Substitutions in an antibody Fv designed against a HicA family toxin

Target, a type II toxin-antitoxin system HicA family toxin from Nitrososphaerota: MSLRNHDWGDIVKVLTNHFGFRVDRQKGDHDMLIHDQSRRYTTVPRHNPVKERTLKTIHFQTALEPEEFLKFV

Starting Fv: VH: EVQLLESGGGLVQPGGSLRLSCAASGFTISSSIMSWVRQAPGKGLEWVSAIFSYGDSTYYADSVKGRFTISRDNSKNTLYLQMNSLRAEDTAVYYCVKFLTRWRGGKLEESSSWGRGTTVTVSS VL: QSVLTQPPSVSEAPGQRVTIACSGSSSDIGRSSVSWYQQLPGKAPTLLIYYNNNRASGVSDRFSGSKSGTSASLAISGLQSEDEADYYCAAKDNIRMRWVFGGGTKVTVL

In silico complex, binder last:
Amino acid sequence: MSLRNHDWGDIVKVLTNHFGFRVDRQKGDHDMLIHDQSRRYTTVPRHNPVKERTLKTIHFQTALEPEEFLKFV
Amino acid sequence: EVQLLESGGGLVQPGGSLRLSCAASGFTISSSIMSWVRQAPGKGLEWVSAIFSYGDSTYYADSVKGRFTISRDNSKNTLYLQMNSLRAEDTAVYYCVKFLTRWRGGKLEESSSWGRGTTVTVSS
Amino acid sequence: QSVLTQPPSVSEAPGQRVTIACSGSSSDIGRSSVSWYQQLPGKAPTLLIYYNNNRASGVSDRFSGSKSGTSASLAISGLQSEDEADYYCAAKDNIRMRWVFGGGTKVTVL
Repeated sequence: MSLRNHDWGDIVKVLTNHFGFRVDRQKGDHDMLIHDQSRRYTTVPRHNPVKERTLKTIHFQTALEPEEFLKFV
Repeated sequence: EVQLLESGGGLVQPGGSLRLSCAASGFTISSSIMSWVRQAPGKGLEWVSAIFSYGDSTYYADSVKGRFTISRDNSKNTLYLQMNSLRAEDTAVYYCVKFLTRWRGGKLEESSSWGRGTTVTVSS
Repeated sequence: QSVLTQPPSVSEAPGQRVTIACSGSSSDIGRSSVSWYQQLPGKAPTLLIYYNNNRASGVSDRFSGSKSGTSASLAISGLQSEDEADYYCAAKDNIRMRWVFGGGTKVTVL
């Protein structure tokens, strides 16, 4: 199971509701999310489909494995 | 209990190849970020490579890029490092490392588990 | 040469406090979190601190971490002989998509 089967809104909701990220700002057509204690950032585009390269970057920046992430989708 | 056991180290000539293995138990290797970290004799830690479960995304230090390949075999619960075109500066103890980020108690937590290492010596 | 810079060694008497500096850049410490690892003589490293200032499970509250800008610090209070080890800071470089370590600091208890 992978994130590419989920829209950008679902990705933002899981990060904010279940992993402690918050939307720090919107920049153009992207939401910038931050985890305040760790200072980790990631950027989620506000359009579908979310490209594979973007999903790879989100996983790297959050260090969240799909198993942990997809429990909440 | 998480356990990581490295093997495949040894003495090899410059330009040679070795494949390191890391047998994992106590968790499913496909569900974690797995990494190799090395330590040359009397020196500090150097990150070498990592593999994420998403799309088997792989990352490498500049010093090994193009020469080393990280991979895993989920059916054997084993991580690998294929090392080609070995150089004297690759001489080190190589550690297999599990990194985990998980939601626990309303917070994100990180943990790591390290194997005991396997020694690679590249010498004429 | 390590990407993150640490002093090679620090020493103090038992019961005292030591601090270990770790200097990085905007692409690593400035854009990510800092972890600290302890390596006892002859052993593999173990995680002490993650997310700048969170202690890993089972780690004494004598260890604390902090981060400011592109620099981080590990402090050990109430120094004990079992704290003699090498200590490494680590971070992710979010521009180059890689992990980076400091060169390590040997702590000696006098």

In the starting model, heavy-chain CDR2 and light-chain CDR3 meet over the target helix bearing Lys56, His59 and Phe60. Heavy-chain CDR3 reaches Phe19, His35 and Arg40, while light-chain CDR2 lies beside the Gln37–Ser38 loop. All structures and binding effects here are computed, and none has been measured.

Antibody residues carry H: or L: for the heavy or light chain, target residues have no prefix, and numbering is sequential along each chain. Each variant is made from and compared with the parent sequence, the best design up to that point.

L:N54P leaves predicted affinity about the same. L:Asn54 hydrogen bonds to Gln37, whereas the proline cannot be placed reliably. Since a proline side chain cannot form this bond, the bond appears dispensable.

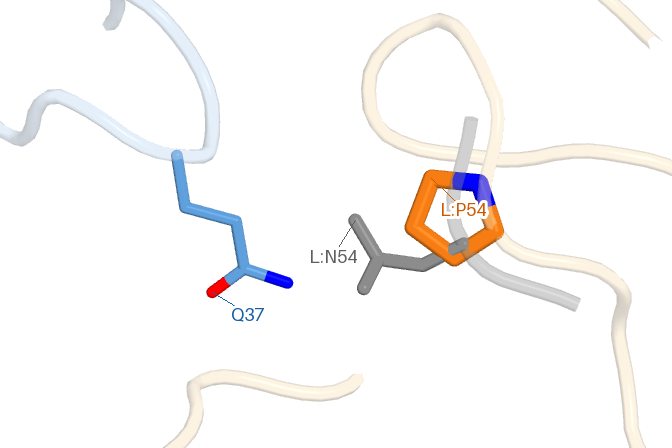
L:N54P beside Gln37, with the old side chain gray, the new one orange and target residues blue. Dashes in these pictures mark polar contacts in a single prediction; the text counts only contacts that most of the models share.

Together, H:I33F and H:L108V make little difference to computed binding. H:Phe33 only grazes Glu65, giving up the isoleucine's packing on Ala63 and Glu65 and its backbone hydrogen bond. H:Val108 keeps His35, loses Phe19 and gains a backbone bond to Gln37, while H:Trp103 shifts from His18 to Phe21, His35 and Leu64. Gains and losses may cancel.

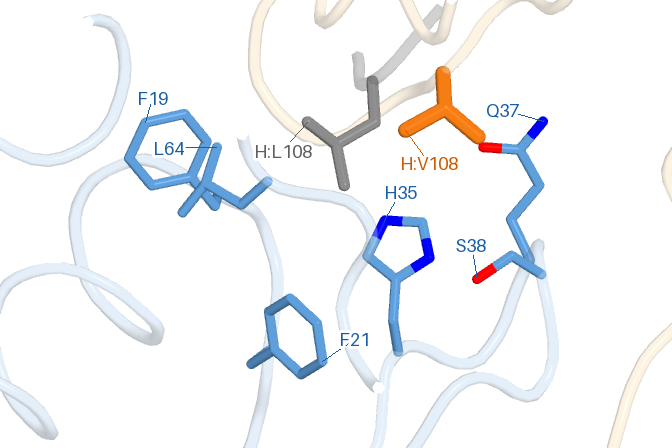
H:L108V with Phe19, Phe21, His35 and Gln37.

The H:S31N variant ranks level with the parent sequence. The serine's hydrogen bond to Glu67 gives way to glancing contact with Glu65 and Glu67, suggesting that it contributes little.

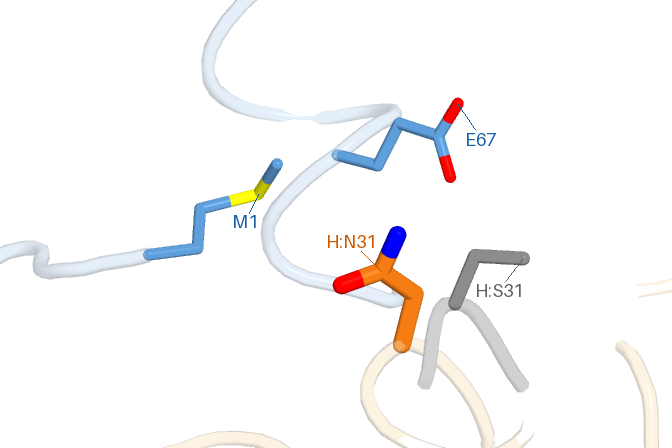
H:S31N near Met1 and Glu67.

With H:Y54H and H:Y59F, the modelled interaction is essentially unchanged. H:Tyr54 hydrogen bonds to Glu52 and packs broadly, including on Leu55, Lys56, His59 and Pro66; the smaller histidine hardly reaches the target. H:Phe59 keeps Phe60 and adds Lys56, which also gains a bond to the H:Thr58 backbone, so new contacts may compensate.

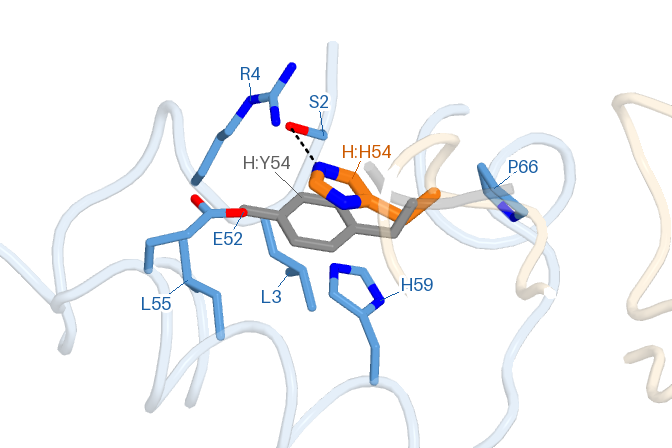
H:Y54H among Ser2, Glu52, Leu55, His59 and Pro66.

H:R102L has no appreciable effect on predicted affinity. The arginine merely brushes Glu68 and the leucine's position is uncertain, so a positive charge seems unnecessary here.

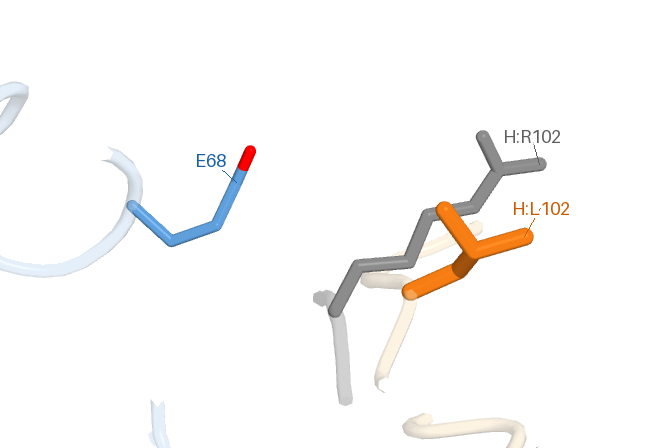
H:R102L near Glu68.

Computed binding holds steady with H:S32H. Both side chains make only marginal contact with Glu65. Elsewhere, H:Trp103 gains packing on Leu64, while H:Ile33 and L:Asn54 lose their hydrogen bonds.

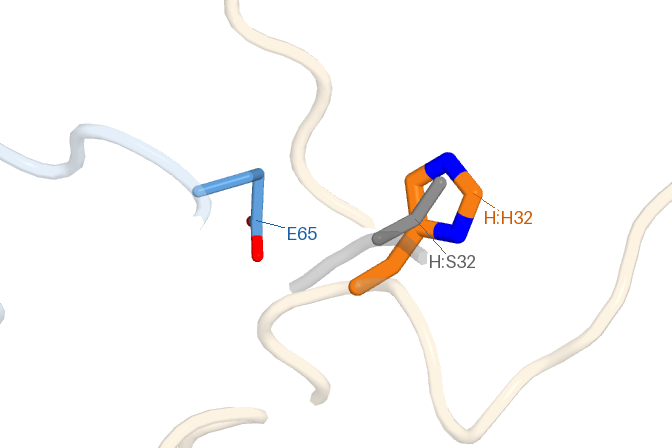
H:S32H beside Glu65.

H:S57D is predicted to weaken binding. H:Ser57 rests against Lys56, and although aspartate could in principle pair with that lysine, it has no well-defined placement. The contacts leave the cause unclear.

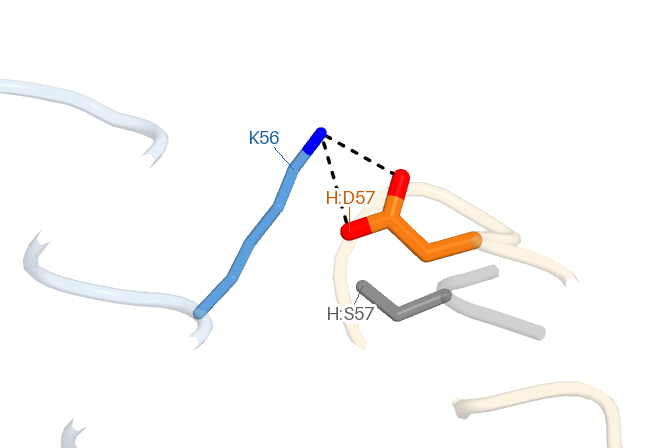
H:S57D next to Lys56.

The pair L:N52D and L:N53T ranks about the same as the parent sequence, still the starting Fv. L:Asn52 skims Gln37, Ser38 and Arg39, and the aspartate skims only Arg39, without a salt bridge. Neither L:Asn53 nor its replacement engages the target consistently.

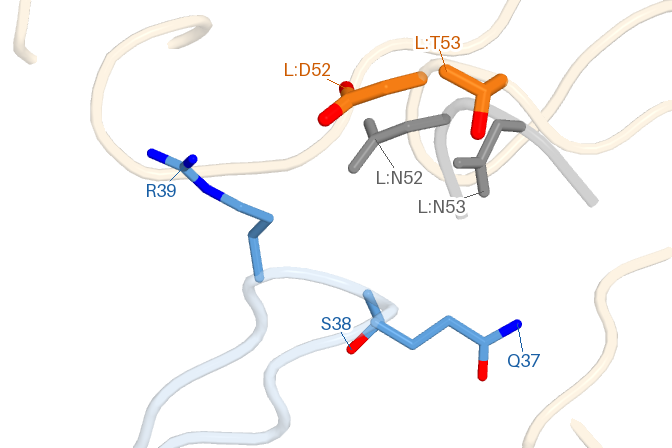
L:N52D and L:N53T with Gln37, Ser38 and Arg39.

Combining H:L108T with L:M97L sends computed binding sharply up, and this variant becomes the parent sequence. H:Thr108 gives up Phe19, keeps His35 and hydrogen bonds to Gln37 through both backbone and side chain. L:Leu97 retains the methionine's packing on Phe60 but not on Thr57. H:Trp103 moves from His18 onto Phe21 and His35, and H:Thr101 replaces L:Tyr51 in bonding to Arg40.

The similarly shaped H:Val108 made much the same contacts without the side-chain bond, which hints that the threonine hydroxyl matters. Both variants carry a second substitution, however, so neither H:L108T nor L:M97L can be credited alone.

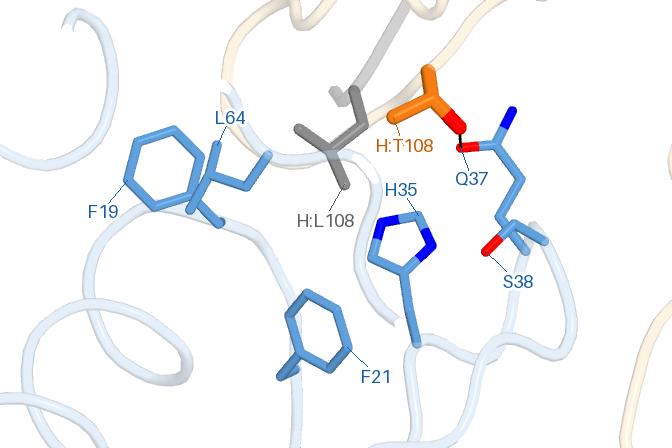
H:L108T with Phe19, Phe21, His35 and Gln37.

Predicted affinity is lower with H:Y54N and H:S57R. The asparagine only grazes Met1 and Pro66, forfeiting the tyrosine's broad packing and its Glu52 bond. The arginine lies on His59 and Pro66, whereas the serine touched Lys56. Losing the aromatic ring is a plausible cost, but either substitution could be responsible.

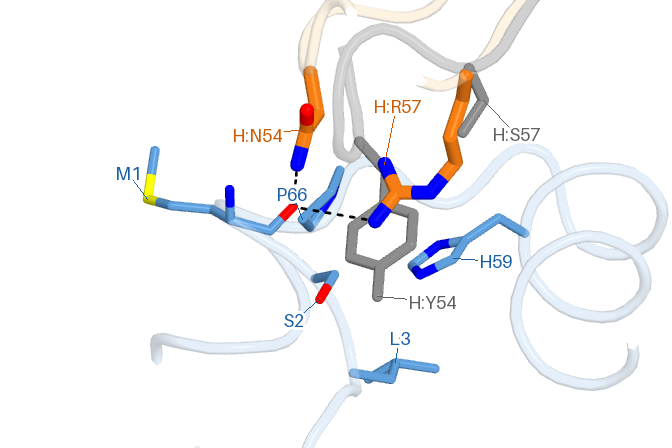
H:Y54N and H:S57R near Met1, His59 and Pro66, with the old binder superposed on the new pose.

The modelled interaction gets weaker with L:S33R. In the parent sequence, L:Ser33 hydrogen bonds to the Ser38 backbone and contacts Arg39. The arginine instead lies against Arg40, and L:Asn94 loses its backbone bond to Gln61. Repulsion between the two positive side chains probably contributes.

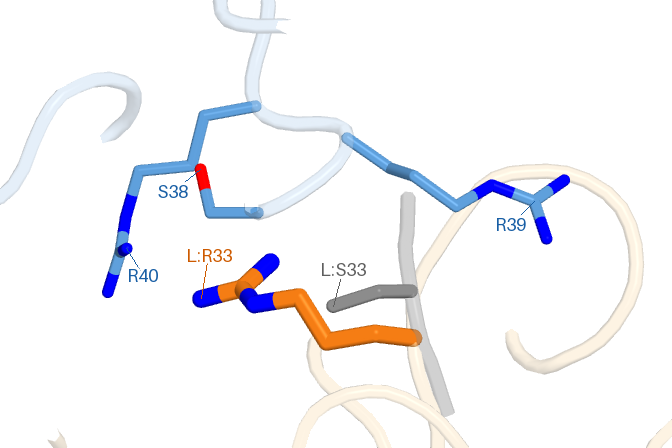
L:S33R with Ser38, Arg39 and Arg40.

On its own, H:S57R ranks far worse. The arginine trades the serine's Lys56 contact for His59 and a salt bridge to Glu52, but H:Tyr54 loses its Glu52 hydrogen bond and its packing on Glu52 and Leu55. The new ion pair apparently comes at the tyrosine's expense. Taken with the aspartate result, this suggests that the position suits a small, neutral residue.

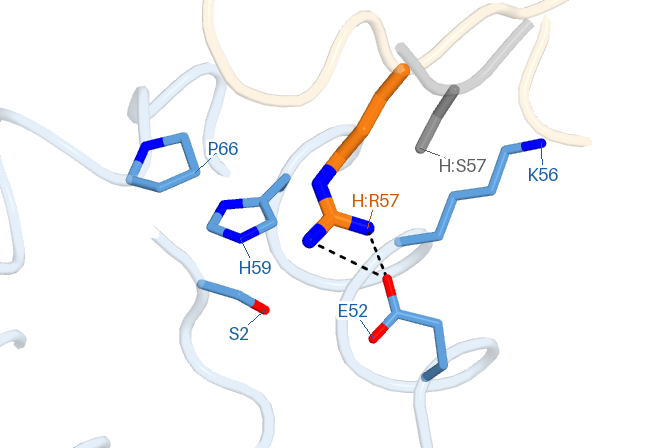
H:S57R among Glu52, Lys56, His59 and Pro66.

H:G106R is predicted to strengthen binding and is carried forward. The glycine's backbone bond to His35 is preserved, while the new side chain lies across Phe19 and Gly20 and hydrogen bonds to the backbones of Thr16 and Asn17. Arginine probably fits because its long stem supplies packing and its guanidinium reaches carbonyls near a helix end. H:Thr101 and H:Trp103 also gain contacts with Ala63.

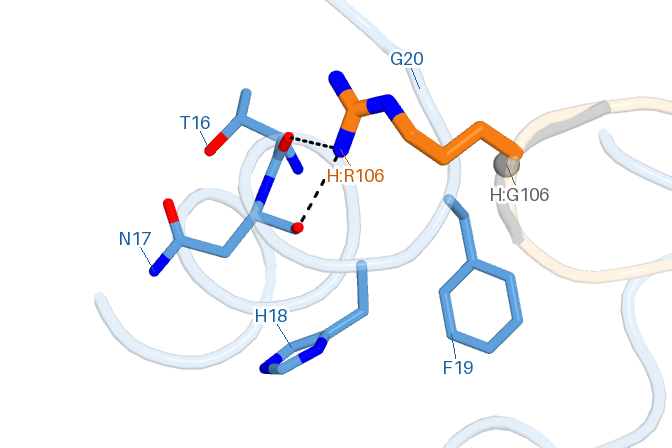
H:G106R with Thr16, Asn17, Phe19 and Gly20.

After H:K107N, computed binding stays about where it was, and the lysine is retained. Either residue rests on Gln37, so the charge seems unimportant. H:Arg106 loses its Phe19 contact without evident penalty.

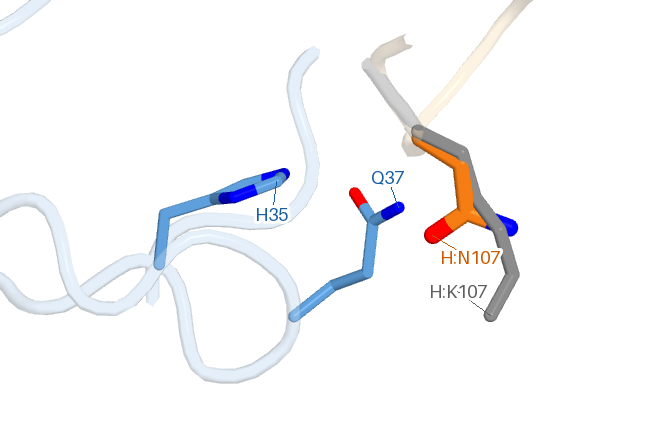
H:K107N beside His35 and Gln37.

L:Y51T gives higher predicted affinity and joins the parent sequence. Threonine packs against Gln37 and Ser38 as the tyrosine did, so the benefit may be indirect. Arg40 now hydrogen bonds to H:Thr108 instead of H:Thr101 and is no longer close to the positive L:Lys92, while H:Trp103 gains packing on Thr62. The smaller residue may let Arg40 settle more favorably, although another like-charge pair appears between L:Arg31 and Arg25.

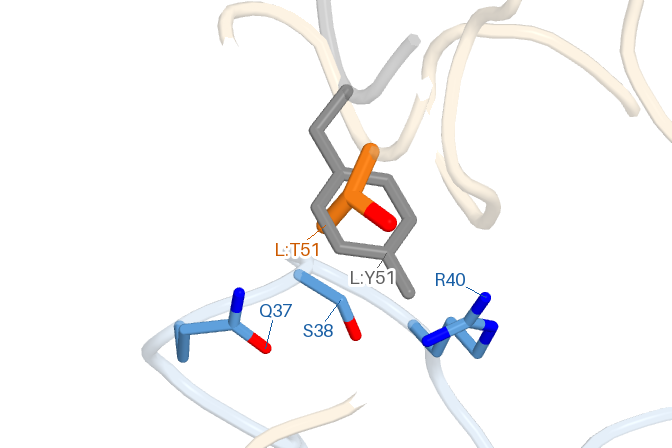
L:Y51T with Gln37, Ser38 and Arg40.

With H:G105P, computed binding goes down steeply. The glycine only brushes His18 and Phe19, and the proline makes no lasting contact. H:Arg106 loses its Asn17 bond, H:Thr101 its Ala63 packing and H:Ser53 its His59 bond, though H:Arg102 gains a salt bridge to Glu67. Proline's constrained backbone may prevent a loop shape that glycine allows.

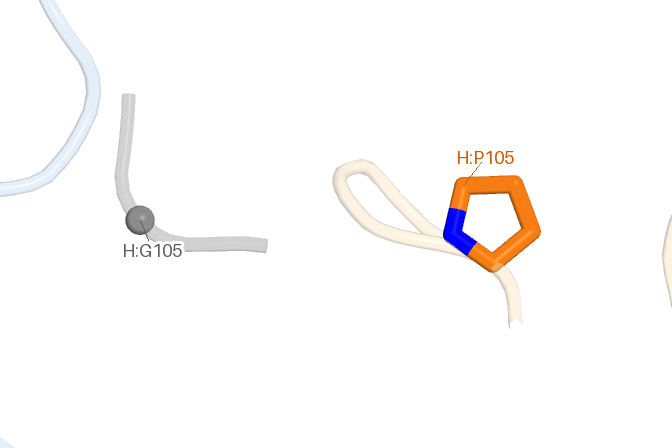
H:G105P, with the old binder superposed on the new pose and no target residue near enough to draw.

The best design carries H:G106R, H:L108T, L:Y51T and L:M97L. It ranks far better than the starting Fv, and its interface is predicted with confidence.

Final Fv: VH: EVQLLESGGGLVQPGGSLRLSCAASGFTISSSIMSWVRQAPGKGLEWVSAIFSYGDSTYYADSVKGRFTISRDNSKNTLYLQMNSLRAEDTAVYYCVKFLTRWRGRKTEESSSWGRGTTVTVSS VL: QSVLTQPPSVSEAPGQRVTIACSGSSSDIGRSSVSWYQQLPGKAPTLLIYTNNNRASGVSDRFSGSKSGTSASLAISGLQSEDEADYYCAAKDNIRLRWVFGGGTKVTVL

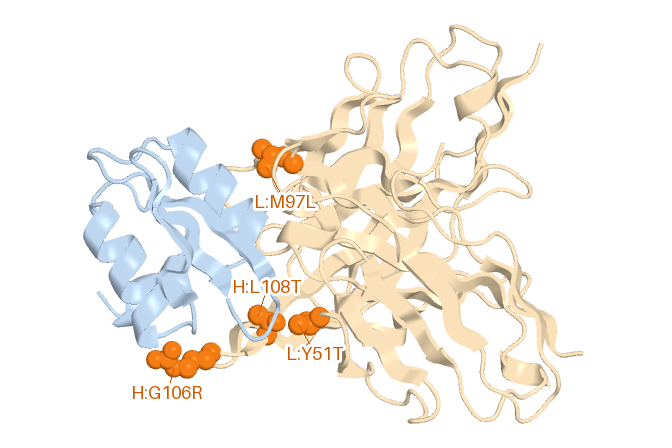
The final complex, with the target pale blue, the binder pale orange and the substituted side chains as orange spheres.

The predictions favor a binder that covers two hydrophobic patches. Phe60 is surrounded by H:Phe52, H:Tyr59, L:Leu97 and L:Trp99, with H:Tyr54 further along the same helix, while the large ring of H:Trp103 covers Phe19, Phe21, His35 and Leu64. Around these patches, the favored design has a long hydrogen-bond donor at H:106, a small hydroxyl side chain at H:108 serving Gln37 and Arg40 (introduced together with L:Leu97), and a compact residue at L:51. H:Glu110, never varied, supplies an acidic partner for Arg40.

The predictions disfavor charged replacements for H:Ser57, arginine at L:33 beside Arg40, and proline in place of H:Gly105. Substitutions at H:31, H:32, H:102, H:107 and L:52 to L:54 change little, and a new salt bridge does not ensure better predicted binding when neighboring contacts are lost.